# Nanobody replacements against integration host factor subunit beta

The nanobody covered a largely helical face of bacterial integration host factor subunit beta, together with a neighboring strand and loops. This surface combined exposed hydrophobic side chains with scattered charges. Structures and effects alike came from computation, and nothing was measured in the lab.

Target sequence: MNKSELIKALAEETNIPFDDASLVVNTFIDAMKKSLIAGERIEIRGFGSFKIKEYGGYAGRNPKTGESVSVIPKRLPFFRAGKELKEFINQ

Starting nanobody (VHH): QVKLQESGGGLVQPGESLTLSCAVSVRIDSFALLGWYRQAPGKQREMVASILFNGRTLYLDSVKGRFTVSRDNTKNTVKLQMNSLKPEDTAIYYCNALRLTAAGASFYWGQGTQVTVSS

This is the structural model for those sequences.
Amino acid sequence: MNKSELIKALAEETNIPFDDASLVVNTFIDAMKKSLIAGERIEIRGFGSFKIKEYGGYAGRNPKTGESVSVIPKRLPFFRAGKELKEFINQ
Amino acid sequence: QVKLQESGGGLVQPGESLTLSCAVSVRIDSFALLGWYRQAPGKQREMVASILFNGRTLYLDSVKGRFTVSRDNTKNTVKLQMNSLKPEDTAIYYCNALRLTAAGASFYWGQGTQVTVSS
Repeated sequence: MNKSELIKALAEETNIPFDDASLVVNTFIDAMKKSLIAGERIEIRGFGSFKIKEYGGYAGRNPKTGESVSVIPKRLPFFRAGKELKEFINQ
Repeated sequence: QVKLQESGGGLVQPGESLTLSCAVSVRIDSFALLGWYRQAPGKQREMVASILFNGRTLYLDSVKGRFTVSRDNTKNTVKLQMNSLKPEDTAIYYCNALRLTAAGASFYWGQGTQVTVSS
């Protein structure tokens, strides 16, 4: 399911025009992206939380070729489901 | 029953200020996104200013520096301070709230308040 299909499904389920649903969903996604890039935690009560985790880098060698290998530190988004969402899914 | 009621619209001259207020019938600290949208005649609705639940704000580029969105969780209101108003700001302004729960998403719109900036 892509974003457009999700917006369509949500608009139909809530009985609002697609363009209005799209506008609000896109605004929410943009706000979340900017918050995460800035290193802010996002916590949505009753649903879950999003944050950025950093993974350390290192330098080493490929054991088969002997070539130097560098593992660059990464920033990855993480979602942690809240209690209410976990309970809802397991009904 | 979540209800949103906008107020503070009116007719003003260019360069003047208005404050829009949105009264929400429930606690607003549970909403994922709160904000203001506008629609001019013959145009699509557009986002003007929004607040994420963590306090991060977003603005339409043409209103940055002139408009300020804020919320008061104690009074359950969302406000839009509009300074240096221009004829291009003429529109119906709508308050919107997005709630996300384990059960799903809900959108709530107010009925709108007219802002007219004379040309």

Numbering is sequential along each chain and follows no antibody scheme. Every replacement was in the binder, and each mutant was compared with the parent sequence, meaning the best design up to that point.

## A32Q and R56D

With A32Q in CDR1 and R56D in CDR2, computed binding stayed about level. In the parent, Ala32 touched the target's Phe28, while Arg56 lay along Lys34 and Ser35 and formed a salt bridge with Glu40. Aspartate cannot make that bridge, but the mutant's placement was too uncertain to show how it adjusted. The parent sequence was kept.

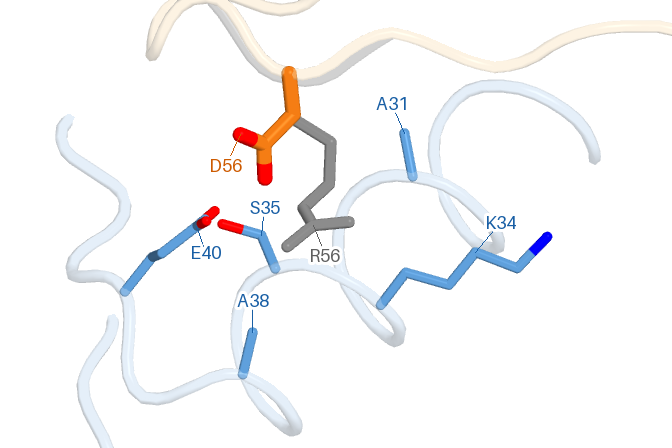
R56D (old side chain gray, new orange, target blue), laid onto the parent's pose near target Lys34, Ser35 and Glu40. Only one of the repeated predictions is pictured each time, with dashes for its possible hydrogen bonds; only those that persist from model to model count as bonds in the text.

## L33P

L33P in CDR1 was predicted to weaken binding and was dropped. Leu33 had rested against the target's Thr27 and Phe28. The mutant could not be placed reliably, but proline has a shorter reach and restricts the backbone, either of which may have mattered.

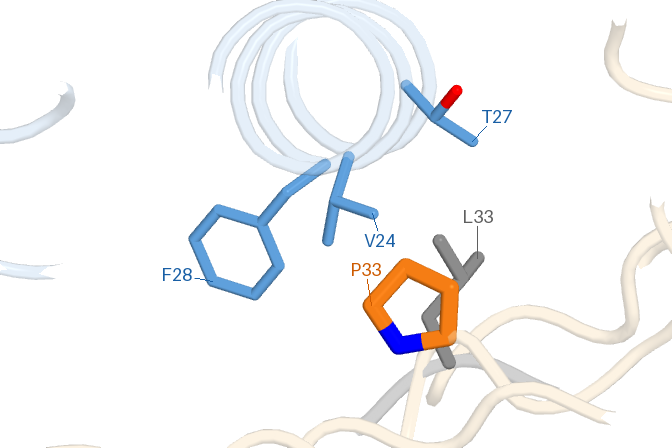
L33P beside target Val24, Thr27 and Phe28.

## F53W and R56T

The CDR2 pair F53W and R56T had a roughly neutral predicted effect. Phe53 had covered the target's strand from Ile42 to Ile44, whereas Trp53 met Phe28, Ala31, Met32 and Ile42 in a shifted pose. Thr56 only grazed the target, and the binder's Leu33 lost its partners, while its Gln44 reached target Pro17. Gains and losses may have cancelled, and the parent stayed.

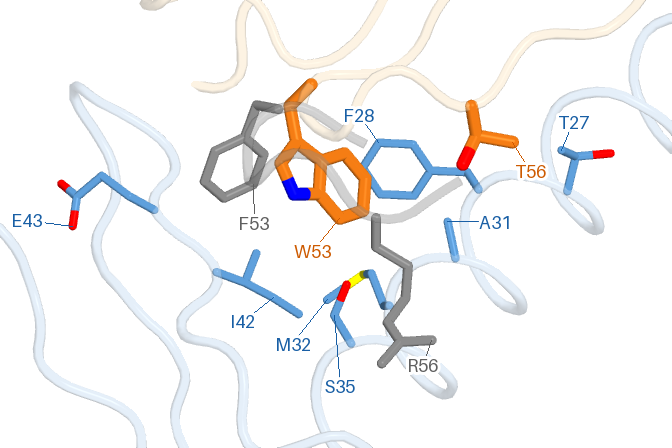
F53W and R56T with target Thr27, Phe28, Ala31, Met32 and Ile42.

## F107N

Computed binding went down with F107N in CDR3. Phe107 had occupied a hydrophobic patch formed by the target's Leu10, Ile16, Ala21, Val24 and Val25. No dependable pose emerged, but a small polar amide would probably cover this patch poorly. The replacement was discarded.

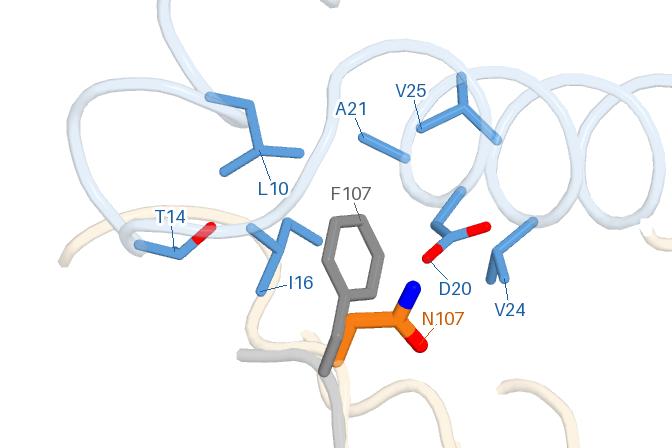
F107N laid onto the parent's pose among target Leu10, Ile16, Ala21, Val24 and Val25.

## F53Y and L58P

F53Y and L58P, both in CDR2, were computed to be unfavorable together and were not kept. Phe53 had lain over the target's strand, and Leu58 against helical Asp30, Ala31 and Lys34. The new contacts were uncertain, so the added hydroxyl and the proline's backbone restriction remained equally untested explanations.

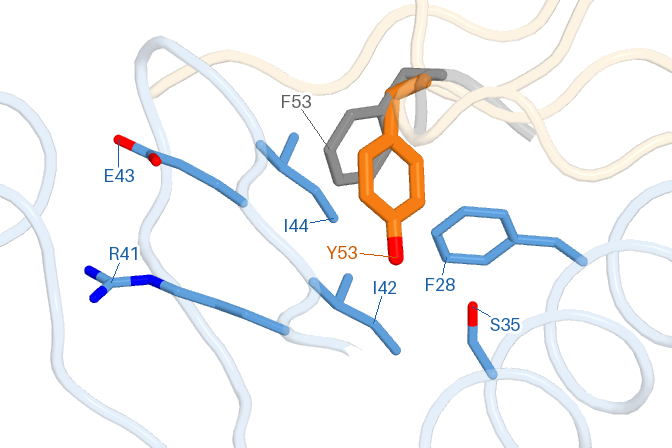
F53Y near target Ile42, Glu43 and Ile44.

## S50H and R56W

S50H and R56W in CDR2 left predicted binding essentially unchanged. Ser50 had hardly reached the target's Thr27, while His50 met Val24. Trp56 gave up the salt bridge and lay on Asp30, Ala31 and Lys34. The pose moved, carrying framework Tyr37 from target Leu23 and Val24 to Thr14 and Ile16. This alternative fit did not displace the parent.

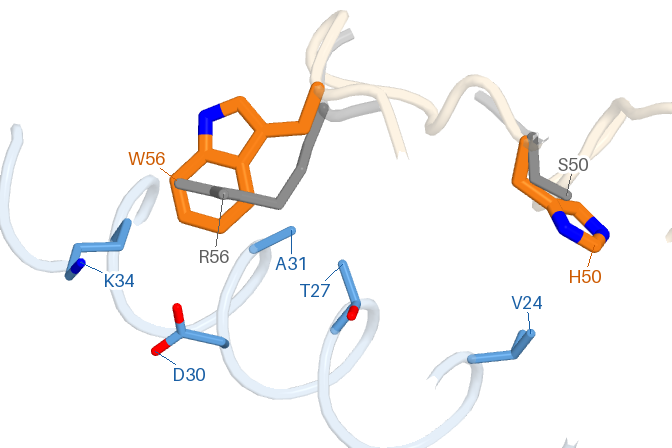
R56W and S50H near target Val24, Thr27, Asp30, Ala31 and Lys34, with the old binder laid onto the new pose.

## L98F and F107L

The mutant carrying L98F and F107L in CDR3 was predicted to bind more tightly. Phe98 kept the leucine's partners, target Val24 and Phe28. Leu107 still covered Leu10, Ile16, Ala21 and Val24, though no longer Val25. The binder's Asn96 also reached target Val24, and its Trp109 reached Ile16. Moving the ring may have improved the fit while keeping both sites hydrophobic, although neither replacement was tested alone. The pair entered the parent sequence.

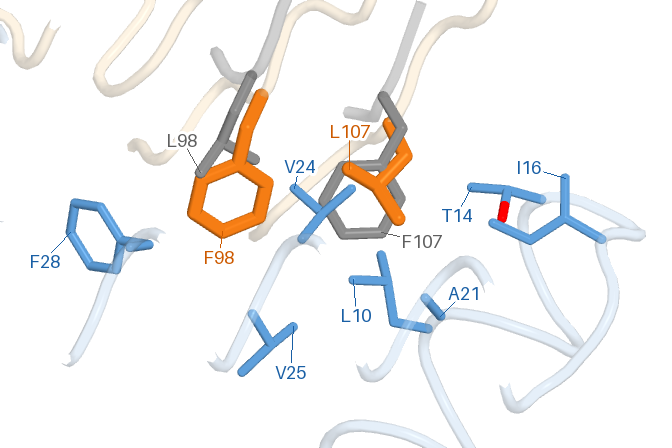
F107L and L98F against target Leu10, Ile16, Ala21, Val24 and Phe28.

## L33I and F98L

Combining L33I in CDR1 with F98L in CDR3 had a negative predicted effect. Ile33 still touched the target's Thr27 and Phe28, but Leu98 held only Phe28 and lost Val24. The binder's Leu52 also left target Met32. Thinner hydrophobic coverage was a plausible cause, though it could not be assigned to one replacement. Both were dropped.

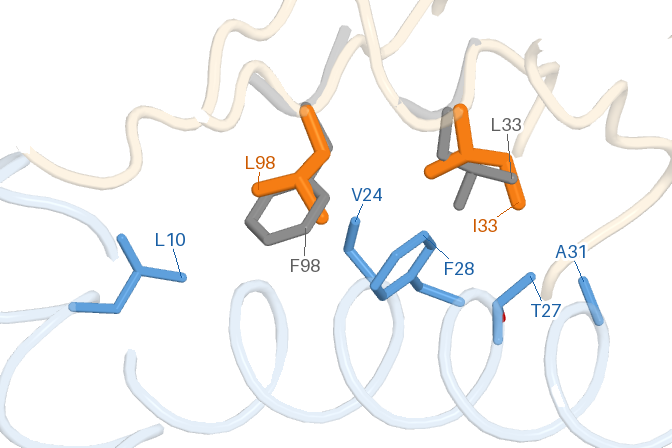
L33I and F98L near target Val24, Thr27 and Phe28.

## L100I

Computed binding went up with L100I in CDR3. Like leucine, Ile100 touched the target's Phe28 and Ile44, and it added Phe47, while the binder's Phe98 gained target Leu10. The two isomers are similarly hydrophobic, so branching nearer the backbone may have suited this hollow between helix and strands. Ile100 was carried forward.

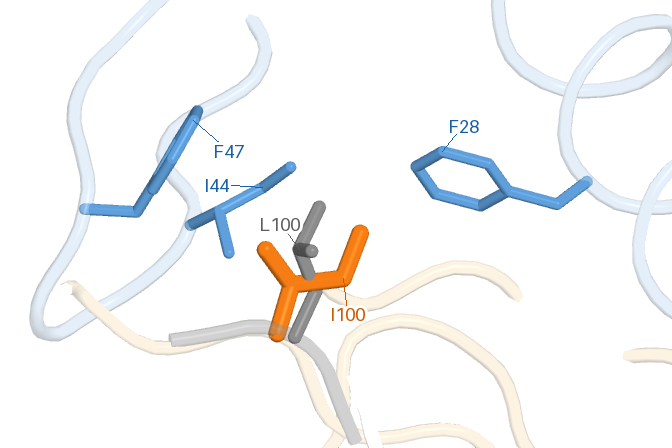
L100I against target Phe28, Ile44 and Phe47.

## L33D and F53I

L33D in CDR1 with F53I in CDR2 was predicted to weaken binding sharply, and the parent stood. Leu33 had covered the target's Thr27 and Phe28, and Phe53 by now lay against target Glu43 and Arg45. Burying a carboxylate beside Phe28 would probably be costly, but the pose was unreliable and Ile53 may also have contributed.

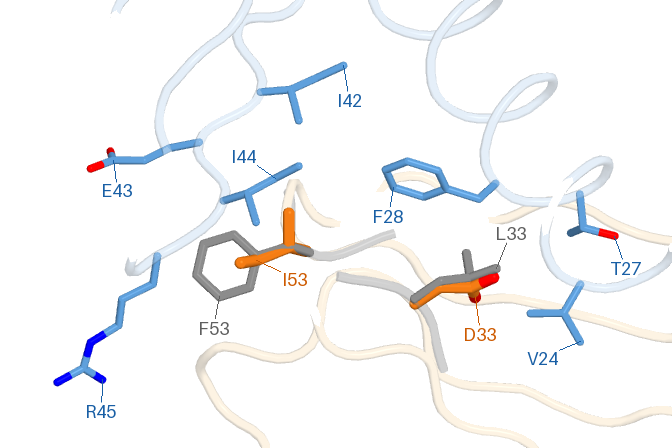
L33D and F53I laid onto the parent's pose near target Thr27, Phe28, Glu43 and Arg45.

## R56A and I100L

R56A in CDR2 and I100L in CDR3 made little difference to computed binding. Ala56 lost the salt bridge to target Glu40, and Leu100 retained Phe28, Ile44 and Phe47. The binder's Phe98 left target Leu10, but its Met47 met Thr27 and its Thr57 made a backbone hydrogen bond to Lys34. These gains may have offset the losses. The parent was retained.

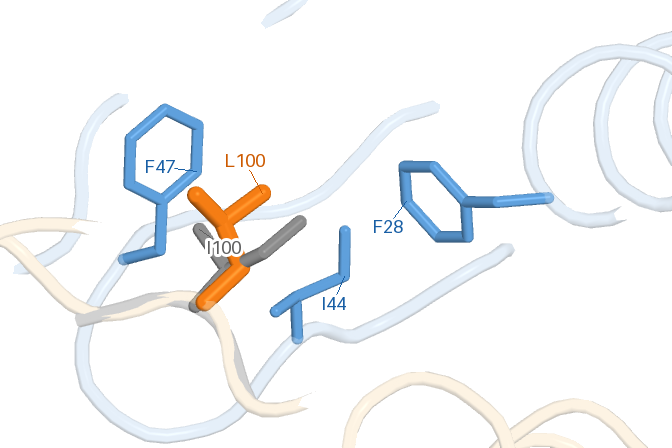
I100L with target Phe28, Ile44 and Phe47.

## L33T

The predicted effect of L33T in CDR1 was negative. Threonine kept the target's Phe28 but lost Thr27, suggesting that a shorter, more polar side chain covered this stretch of helix less well. Leu33 remained.

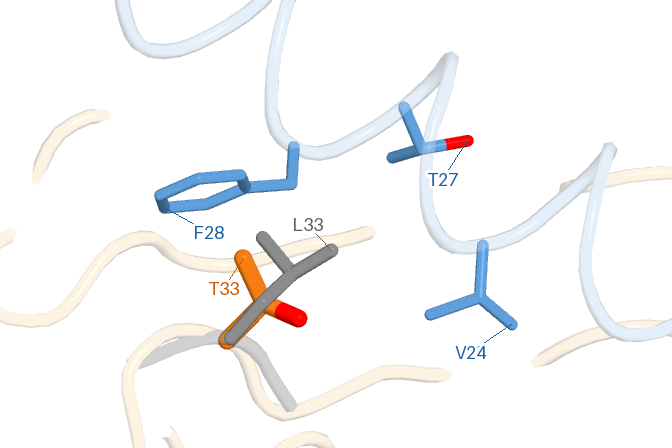
L33T beside target Val24, Thr27 and Phe28.

## A32M and S50N

With A32M in CDR1 and S50N in CDR2, the nanobody was predicted to bind more weakly. Met32 extended past the target's Phe28 to Ile44, and Asn50 made fuller contact with Thr27. However, the binder's Leu52 lost target Ile42, Asn54 lost its hydrogen bond to the Arg41 backbone, and Phe98 lost Leu10. The added bulk may have unseated its neighbors, and the pair was dropped.

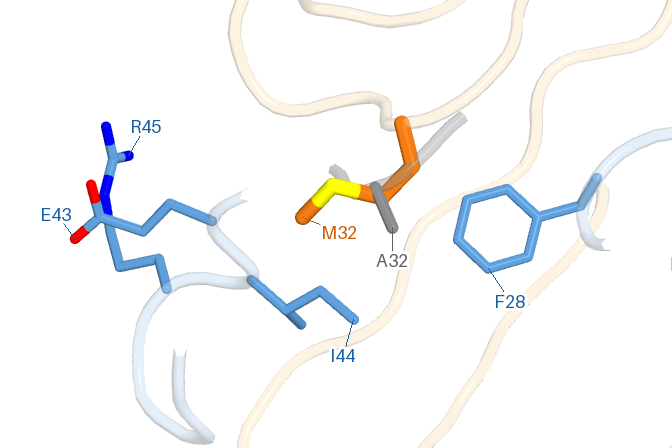
A32M near target Phe28, Glu43, Ile44 and Arg45.

## A32L

A32L alone was also computed to be unfavorable. Leu32 reached the target's Phe28 and Ile44, and the binder's Leu52, Asn54 and Phe98 lost the same contacts as with methionine. This suggested that, in this pose, extra bulk at position 32 cost more nearby than it gained locally. Alanine stayed.

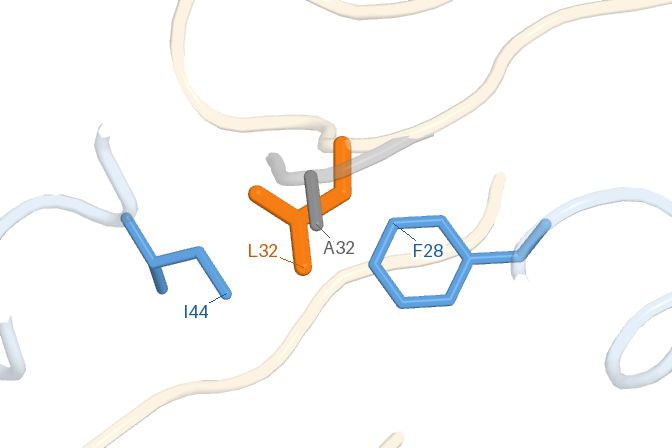
A32L against target Phe28 and Ile44.

## F98L and L107F

Reverting CDR3 with F98L and L107F left computed binding about the same. Leu98 kept target Val24 and Phe28 and gave up Leu10, which Phe107 picked up alongside Ile16, Ala21 and Val24. With Ile100 present, a ring at either position apparently served. The parent kept Phe98 and Leu107.

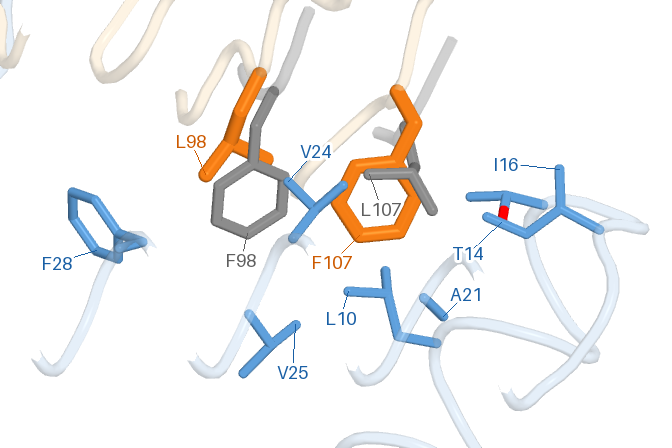
L107F and F98L over target Leu10, Ile16, Ala21, Val24 and Phe28.

## L58W and I100Y

Computed binding went down steeply with L58W in CDR2 and I100Y in CDR3. Leu58 had touched the target's Ala31, and Ile100 had nestled among Phe28, Ile44 and Phe47. Either large ring could have crowded its site, but no trustworthy pose was available to tell. Neither was kept.

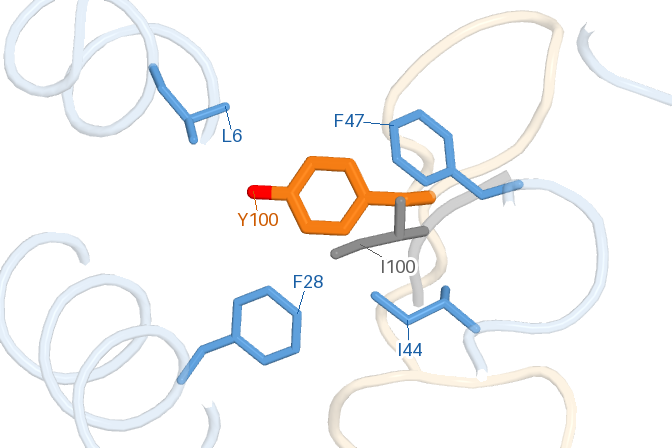
I100Y near target Leu6, Phe28, Ile44 and Phe47.

## F53S

F53S in CDR2 was predicted to strengthen binding greatly. Phe53 had leaned on the target's Glu43 and Arg45, whereas Ser53 formed a hydrogen bond to the Glu43 backbone. The binder's Ala32 gained target Ile44, Asn54 gained Ile42, and Arg56 added side-chain packing with Glu40. A small polar residue probably let the loop settle closer to the strand. This replacement was adopted.

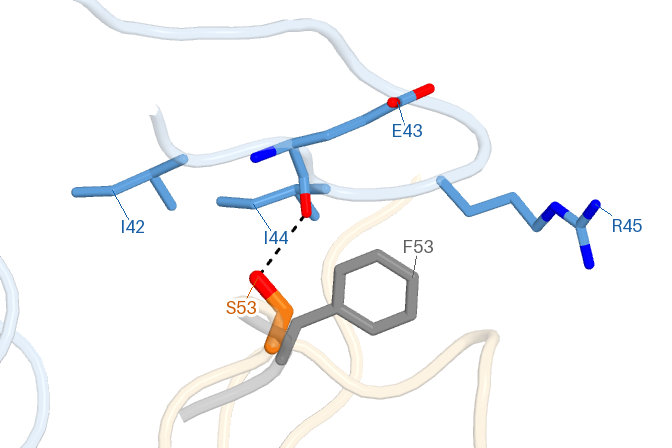
F53S beside target Ile42, Glu43, Ile44 and Arg45.

## Resulting design

The best design carried F53S, L98F, L100I and F107L. It was predicted to bind far more tightly than the starting nanobody, with a confidently modelled interface.

Final sequence: QVKLQESGGGLVQPGESLTLSCAVSVRIDSFALLGWYRQAPGKQREMVASILSNGRTLYLDSVKGRFTVSRDNTKNTVKLQMNSLKPEDTAIYYCNAFRITAAGASLYWGQGTQVTVSS

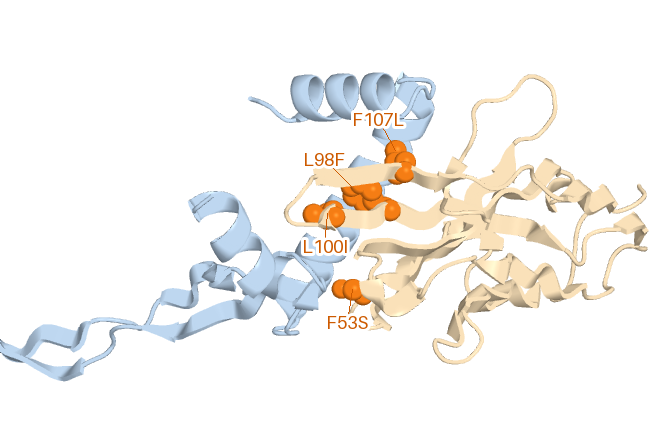
The final complex, with the target pale blue, the binder pale orange and side chains that differ from the start as orange spheres.

## What the predictions favored

The predictions favored hydrophobic coverage around the target's Val24 and Phe28, supplied by the binder's Leu33, Leu52, Phe98 and Ile100, with Leu107 over target Leu10, Ile16 and Ala21. Every mutant that replaced Leu33 lost predicted binding. Positions 98 and 107 did well with one phenylalanine and one leucine, and position 100 with a branched aliphatic residue, preferably isoleucine.

Along the target's strand and adjoining loops, they favored small residues that hydrogen-bond to backbone: Ser53 to Glu43, Asn54 to Arg41 and Ala102 to Gly46. Salt bridges joined the binder's Asp29, Arg45 and Arg56 to the target's Arg45, Asp20 and Glu40, respectively, although Arg56 appeared replaceable in paired mutants.

The choices to avoid were bulky aliphatic side chains at binder position 32, proline or polar residues at 33, and asparagine at 107. Proline or tryptophan at 58 and tyrosine at 100 were also suspect, but were seen only alongside other replacements.